The target is a SKP1-like protein from rosids, a group of flowering plants. Its site is a mostly helical, hydrophobic surface edged with charged side chains, and the binder is an 80-residue helical miniprotein.

Target sequence: MSSPRKITLKSSDGETFEVDEAVAVESQTIKHMIEGEGDGADIAIPLPDVTSKILAKVIEYCKKHVESRSSEDRANNEELKSWDADFIKVDRATLYDLILAAKSLNIKSLLDLTCHTAMDMIRGENPEATGKILGIGMFLR

Starting binder sequence: SKYEELKREFDEQAAEARRLLASGEKTMDEVLEANEDLMILFIGAGFFGPKRNNKKSYKEYAKNREEFAALFAELLALAQ

This is the structural model for those sequences.
């Protein structure tokens, strides 16, 4: 039982974040950076496509899911589903930034959560008079 | 360039989407769920449409906005 290794991440606007390695490797992109060029280095891993605001939310998500994965309790699964639902109660611009970050960082569970939430908003919450989809202004019929 | 590579990959994915929808083999939902990049671009078009947008987080979408809108109008027509 060793002390968790800390990974330093640097957002596009220059803010640094220290996270446990277990949290960082929820991102396959960061995992590969650690394995490829991070061999023993203490250098901050630059994330040029993710602002500090969005990175903080991504880290929050990854921490919660790492914590919950260490538990096999079914009550914890329902708690995690409720937490995810609250986590994604954000405006459309923030939701889309999370989608882009999850894709860039290769965090499949976050990408799935955010994309399905966004698609539900497009399909069913705004009937054909949505006004936000011009040119493509059709939802799937 | 990076944009040109992404465009080529997008065009290949769009061609497959057209084929699947035209044949009736897949629904639009199935096509989008099978292709994350296409889904993300579709969501961007749905959330922001053709309105003016200079936000950095949407740079790729902003460059291709009208082309993507036209593609998705075509795909929706094929899907019925």
């Amino acid at each position: 039982m060793s002390s968790p290794r800390k990974i330093t991440l640097k957002s596009s606007d220059g803010e640094t974040f220290e996270v446990d390695e277990a949290v960082a490797v929820e991102s396959q992109t960061i995992k590969h950076m650690i394995e490829g060029e991070g061999d023993g280095a203490d250098i901050a891993i630059p994330l040029p496509d993710v602002t500090s605001k969005i990175l903080a939310k991504v880290i929050e998500y990854c921490k919660k899911h790492v914590e919950s994965r260490s538990s096999e309790d079914r009550a914890n699964n329902e708690e995690l589903k409720s937490w995810d639902a609250d986590f994604i109660k954000v405006d459309r611009a923030t939701l889309y930034d999370l989608i882009l970050a999850a894709k860039s960082l290769n965090i499949k569970s976050l990408l799935d959560l955010t994309c399905h939430t966004a698609m539900d908003m497009i399909r069913g919450e705004n009937p054909e008079a949505t006004g936000k989809i011009l040119g493509i202004g059709m939802f799937l019929r | 360039s990076k944009y040109e590579e992404l465009k080529r990959e997008f065009d290949e994915q769009a061609a497959e989407a057209r084929r699947l929808l035209a044949s009736g083999e897949k629904t639009m939902d199935e096509v989008l769920e099978a292709n994350e990049d296409l889904m993300i671009l579709f969501i961007g078009a749905g959330f922001f449409g053709p309105k003016r947008n200079n936000k950095k987080s949407y740079k790729e979408y902003a460059k291709n906005r009208e082309e993507f809108a036209a593609l998705f109008a075509e795909l929706l027509a094929l899907a019925q």

All structures and outcomes here are computed predictions, with no experimental measurement behind them.

At the start, binder helix 2 lays M39, I40, F42, I43, F47 and F48 against the surface around target Y96, I99, C115, A118 and M119. Binder E36 and D37 form salt bridges with target K103. Throughout, residues cited with numbers above 80 are the target's, and the rest are the binder's.

## Candidate 1

F42->V and I43->Q alter helix 2, where F42 touches target M119 and I43 sits among Y96, I99, C115, A118, M119 and I122. The pair is predicted to be very harmful. No reliable pose emerges, plausibly because a polar amide suits this hydrophobic patch poorly, though the smaller valine may contribute.

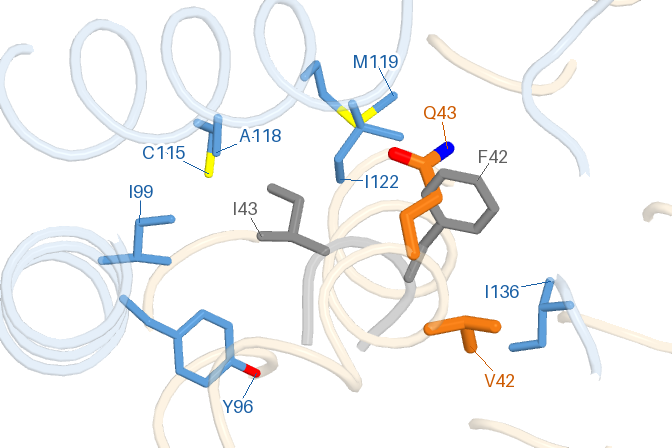
I43->Q and F42->V on the earlier pose near target Y96, C115 and M119, with old side chains gray, new ones orange and target residues blue. Dashes in these pictures mark polar contacts in a single prediction; a bond that most other predictions lack is treated as absent in the text.

## Candidate 2

Q13->L replaces a helix 1 residue with no stable target contact. It is predicted to be harmless but no help, so the start remains the running best. Leucine also stays off the target, although the pose shifts and binder F72 reaches target N126.

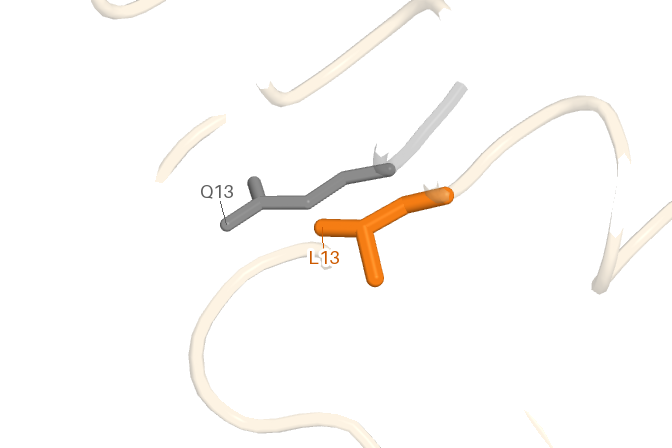
Q13->L, with the old binder overlaid on the new pose and no target residue near enough to draw.

## Candidate 3

G46->Y enlarges a helix 2 residue that grazes target R92 and I122, while A62->E lies off the interface in helix 3. The calculation favors the pair, which becomes the running best.

Y46 rests on target I122 and N126 and hydrogen-bonds to E125 and N126. In the shifted pose, I43 loses target I122 and F47 loses M121. Filling the space beside glycine may explain the gain, but E62, though it makes no contact, could share the credit.

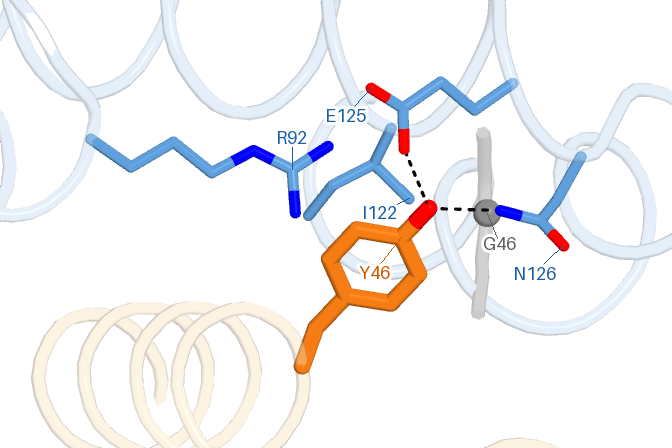
G46->Y beside target R92, I122, E125 and N126, with the old binder overlaid on the new pose.

## Candidate 4

Y46->L exchanges the ring that engages target I122, E125 and N126 for an aliphatic side chain. Expected affinity is about the same, and tyrosine stays. Leucine keeps only the I122 contact, suggesting that the hydrogen bonds add little.

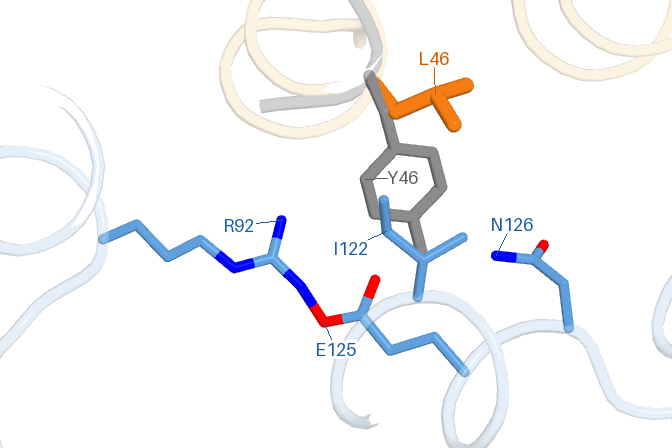
Y46->L beside target R92, I122, E125 and N126.

## Candidate 5

This candidate combines L41->Q, F47->M and E66->D. L41 skims target Y96, F47 nestles against R92, L95, A118 and I122, and E66 in helix 3 has no partner. The set is disfavored by the calculation and dropped.

The pose moves, bringing F48 onto target A93, but M47 retains only A118, and Q41 and D66 make no lasting contact. Losing the broad aromatic ring is a likely cost.

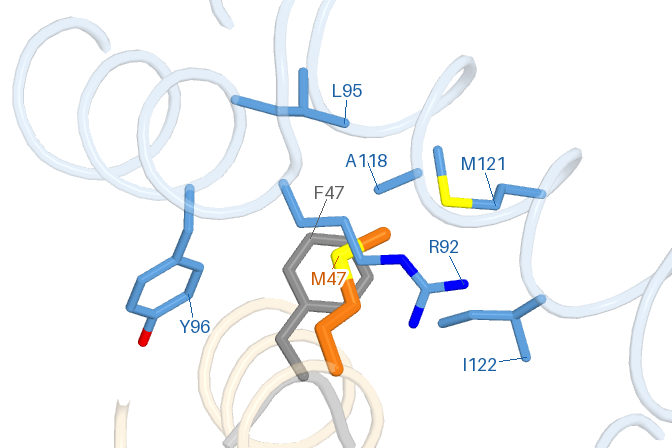
F47->M among target R92, L95, A118 and I122.

## Candidate 6

M39->L and G44->E both fall in helix 2, where M39 lies on target C115 and M119 and G44 brushes Y96. Together they are expected to reduce affinity, and neither is kept.

L39 preserves its contacts, and F42 gains target M138 as the pose shifts. E44 now leans on Y96, while I40 and I43 lose that residue, backbone hydrogen bond to I40 included. Glutamate may crowd out better partners.

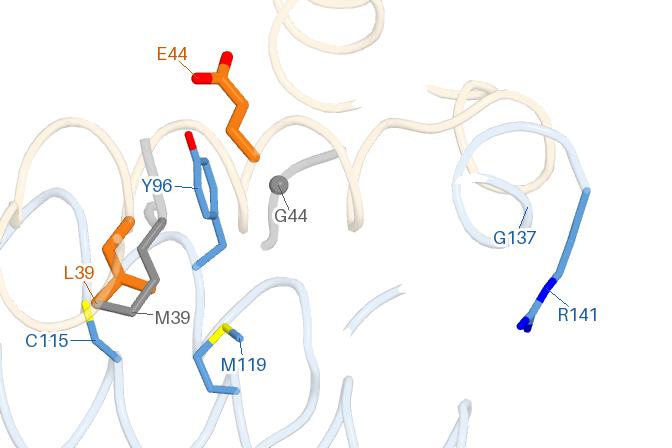
M39->L and G44->E near target Y96, C115 and M119.

## Candidate 7

L6->F enlarges a helix 1 residue at the fringe of target Y96, and E66->Q neutralizes one outside the interface. The combination is predicted to be harmful and is discarded. F6 gains packing against Y96 and Q66 stays clear, so the contacts do not explain the loss.

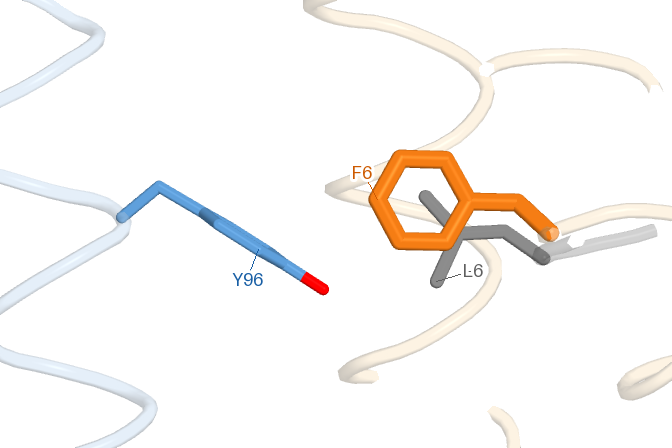
L6->F beside target Y96.

## Candidate 8

Here L6->F joins F47->Y and E66->A. Of the old residues, only F47 has substantial contacts, with target R92, L95, A118 and I122. The calculation strongly disfavors this set, leaving the running best in place.

Y47 loses L95 and A118, F6 and A66 touch nothing steadily, and the altered pose puts binder E36 near the like-charged target D112. The hydroxyl may fit this hydrophobic pocket poorly, although E66 is also replaced in candidates 5 and 7 and could matter indirectly.

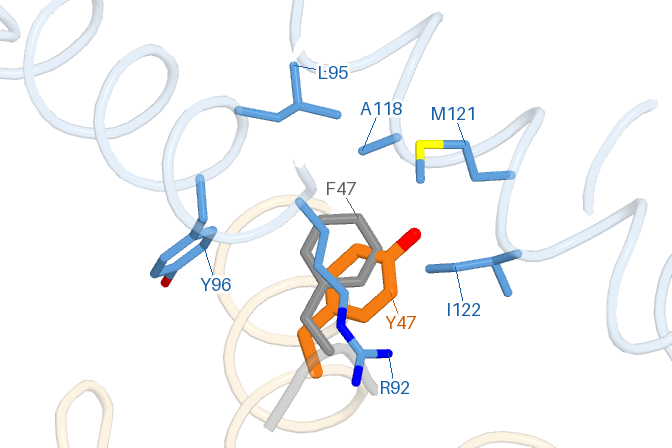
F47->Y among target R92, L95, A118 and I122.

## Candidate 9

L32->F places a ring at a helix 2 position without a steady target partner. The change is expected to reduce affinity and is set aside. F32 reaches target F139 and binder R65 reaches N126, added contacts that leave the decline unexplained.

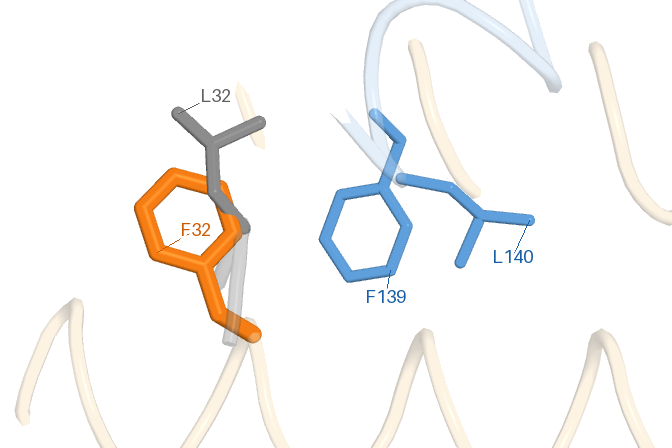
L32->F near target F139 and L140.

## Candidate 10

L32->R, N35->G and I43->R all alter helix 2. Only I43 engages the target, at Y96, I99, C115, A118 and M119. A large drop in affinity is predicted, and the changes are dropped. The binder cannot be placed with confidence. Burying a charge at 43 is probably costly, and glycine may also weaken the helix.

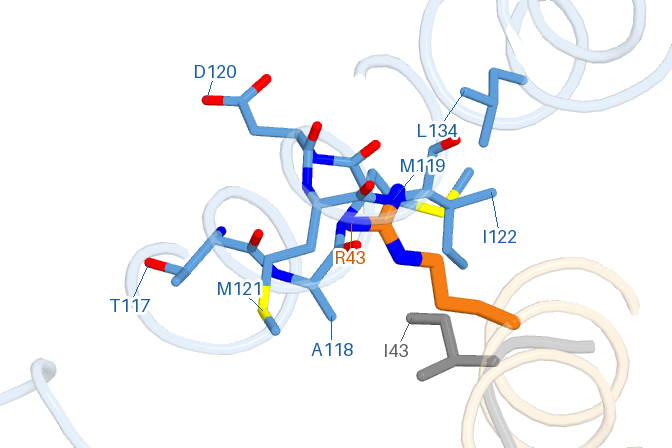
I43->R overlaid on the earlier pose near target A118, M119 and I122.

## Candidate 11

L32->F is paired with Y61->R in helix 3, and neither old residue holds a target contact. The pair is predicted to be harmless, without displacing the running best. Neither new residue engages the target, so the effect of F32 seems to depend on context.

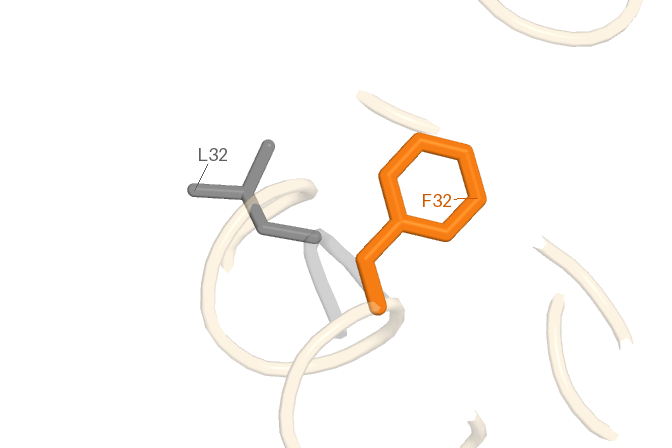
L32->F, with the old binder overlaid on the new pose and no target residue within drawing range.

## Candidate 12

Y46->D puts a short acid where tyrosine meets target I122, E125 and N126. It is predicted to be helpful and enters the running best.

D46 keeps the I122 contact but sits near the like-charged E125. Elsewhere, binder L6 and F48 gain packing on target Y96 and A93, respectively, and R65 hydrogen-bonds to T130. The smaller residue may let the binder settle enough to outweigh the repulsion.

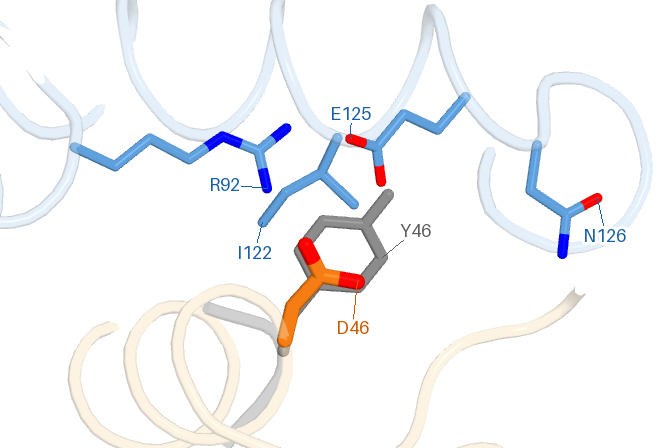
Y46->D beside target R92, I122, E125 and N126.

## Candidate 13

F10->Y alters a noncontacting helix 1 residue, while F72->Y and L76->A alter helix 3 residues resting on target I136 and F139, respectively. The trio is expected to enhance affinity and is carried forward.

Y72 only grazes I136 and F139, and Y10 and A76 have no partners. Binder R52 gains a salt bridge with target E125 but replaces K51 near the like-charged R92, while F42 loses I133 and R65 loses T130. The bridge may help, though no single change can be credited.

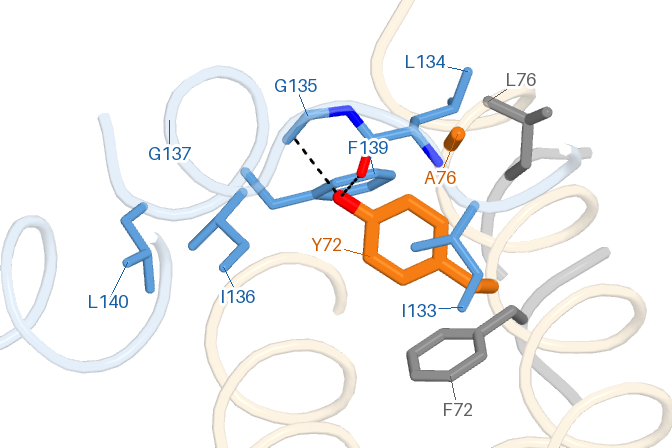
F72->Y and L76->A near target I133, I136 and F139.

## Candidate 14

D46->L, E62->A and Y72->F come together. D46 lies on target I122 near E125, E62 is off the interface, and Y72 skims I136 and F139. This set is predicted to be very harmful and is not kept.

L46 holds I122, while A62 and F72 make no stable contact. The pose shifts, separating R52 from target E125 and R65 from I122. Since leucine is tolerated in candidate 4, these wider losses may matter more than its own fit.

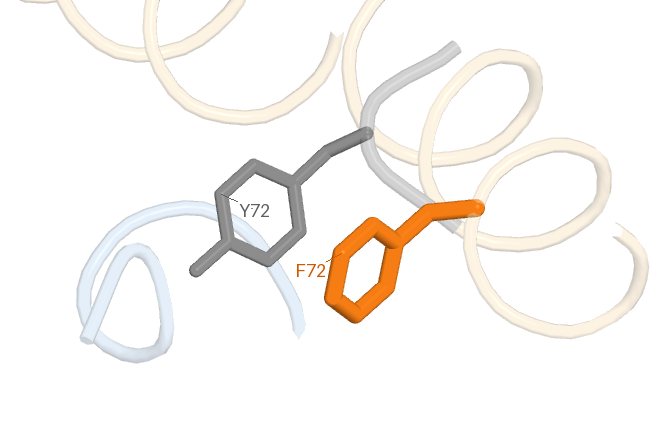
Y72->F, with the old binder overlaid on the new pose and no target residue close enough to show.

## Candidate 15

D46->Y restores tyrosine beside target I122 and E125, alongside E9->K and L71->A at noncontacting positions in helices 1 and 3. The combination is strongly disfavored by the calculation, and the running best stands.

Y46 touches I122 and N126 and hydrogen-bonds to E125, but the pose moves and the same R52 and R65 contacts vanish. Tyrosine may compete with R52 for E125, or K9 and A71, still off the target, may disturb the binder's fold.

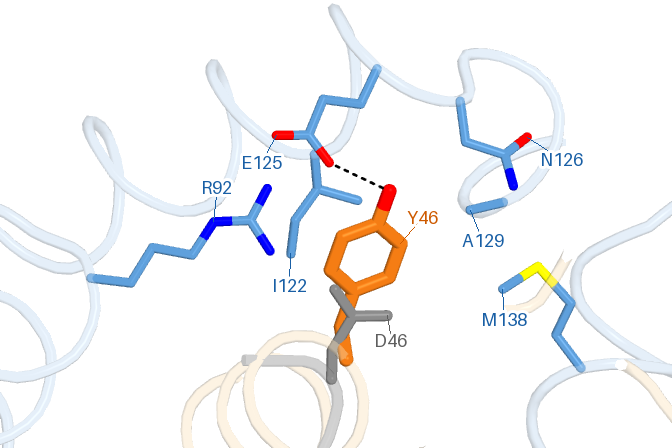
D46->Y beside target I122, E125 and N126.

## Candidate 16

The changes are E36->K, I43->M and F68->A. E36 pairs with target K103 and touches L111, I43 fills the central hydrophobic patch, and F68 in helix 3 meets I133. Affinity is expected to fall sharply, so none is adopted.

K36 pairs with target D112 instead, M43 touches only A118 and I122, and A68 loses contact. The shifted binder gains some contacts, but I40 leaves Y96 and F42 leaves M119, suggesting that helix 2 is pulled from its preferred seat.

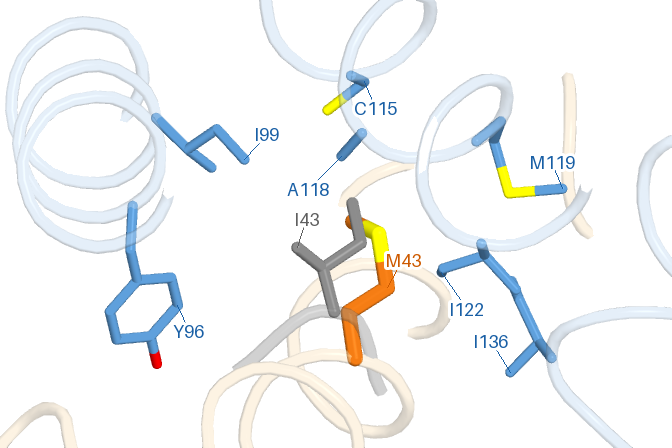
I43->M among target Y96, I99, A118 and I122.

## The resulting design

Candidate 13 is the overall best. It carries F10->Y, G46->D, A62->E, F72->Y and L76->A, has a confidently predicted interface, and is strongly favored over the start by the calculation.

Final binder sequence: SKYEELKREYDEQAAEARRLLASGEKTMDEVLEANEDLMILFIGADFFGPKRNNKKSYKEYEKNREEFAALYAELAALAQ

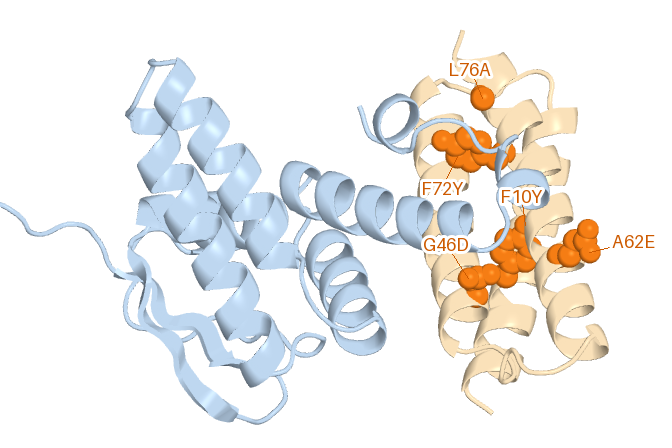
The final complex, with the target pale blue, the binder pale orange and side chains that differ from the start as orange spheres.

The predictions favor a hydrophobic face on binder helix 2. I43 covers the patch around target I99, C115 and A118, F47 reaches L95 and I122, and M39, I40, F42 and F48 flank them. At the edges, the favored design sets acidic E36 and D37 against target K103, basic R52 and R65 against E125, and F68 against I133. At position 46, aspartate is preferred to tyrosine despite the nearby negative charge.

The calculation disfavors candidates with glutamine, arginine or methionine at 43, methionine or tyrosine at 47, glutamate at 44, lysine at 36, phenylalanine at 6 or a replacement for E66, although each comes with other changes. Extra bulk at position 32 brings no predicted gain. Above all, the predictions favor keeping helix 2 seated, with nonpolar side chains at its center and salt bridges around it.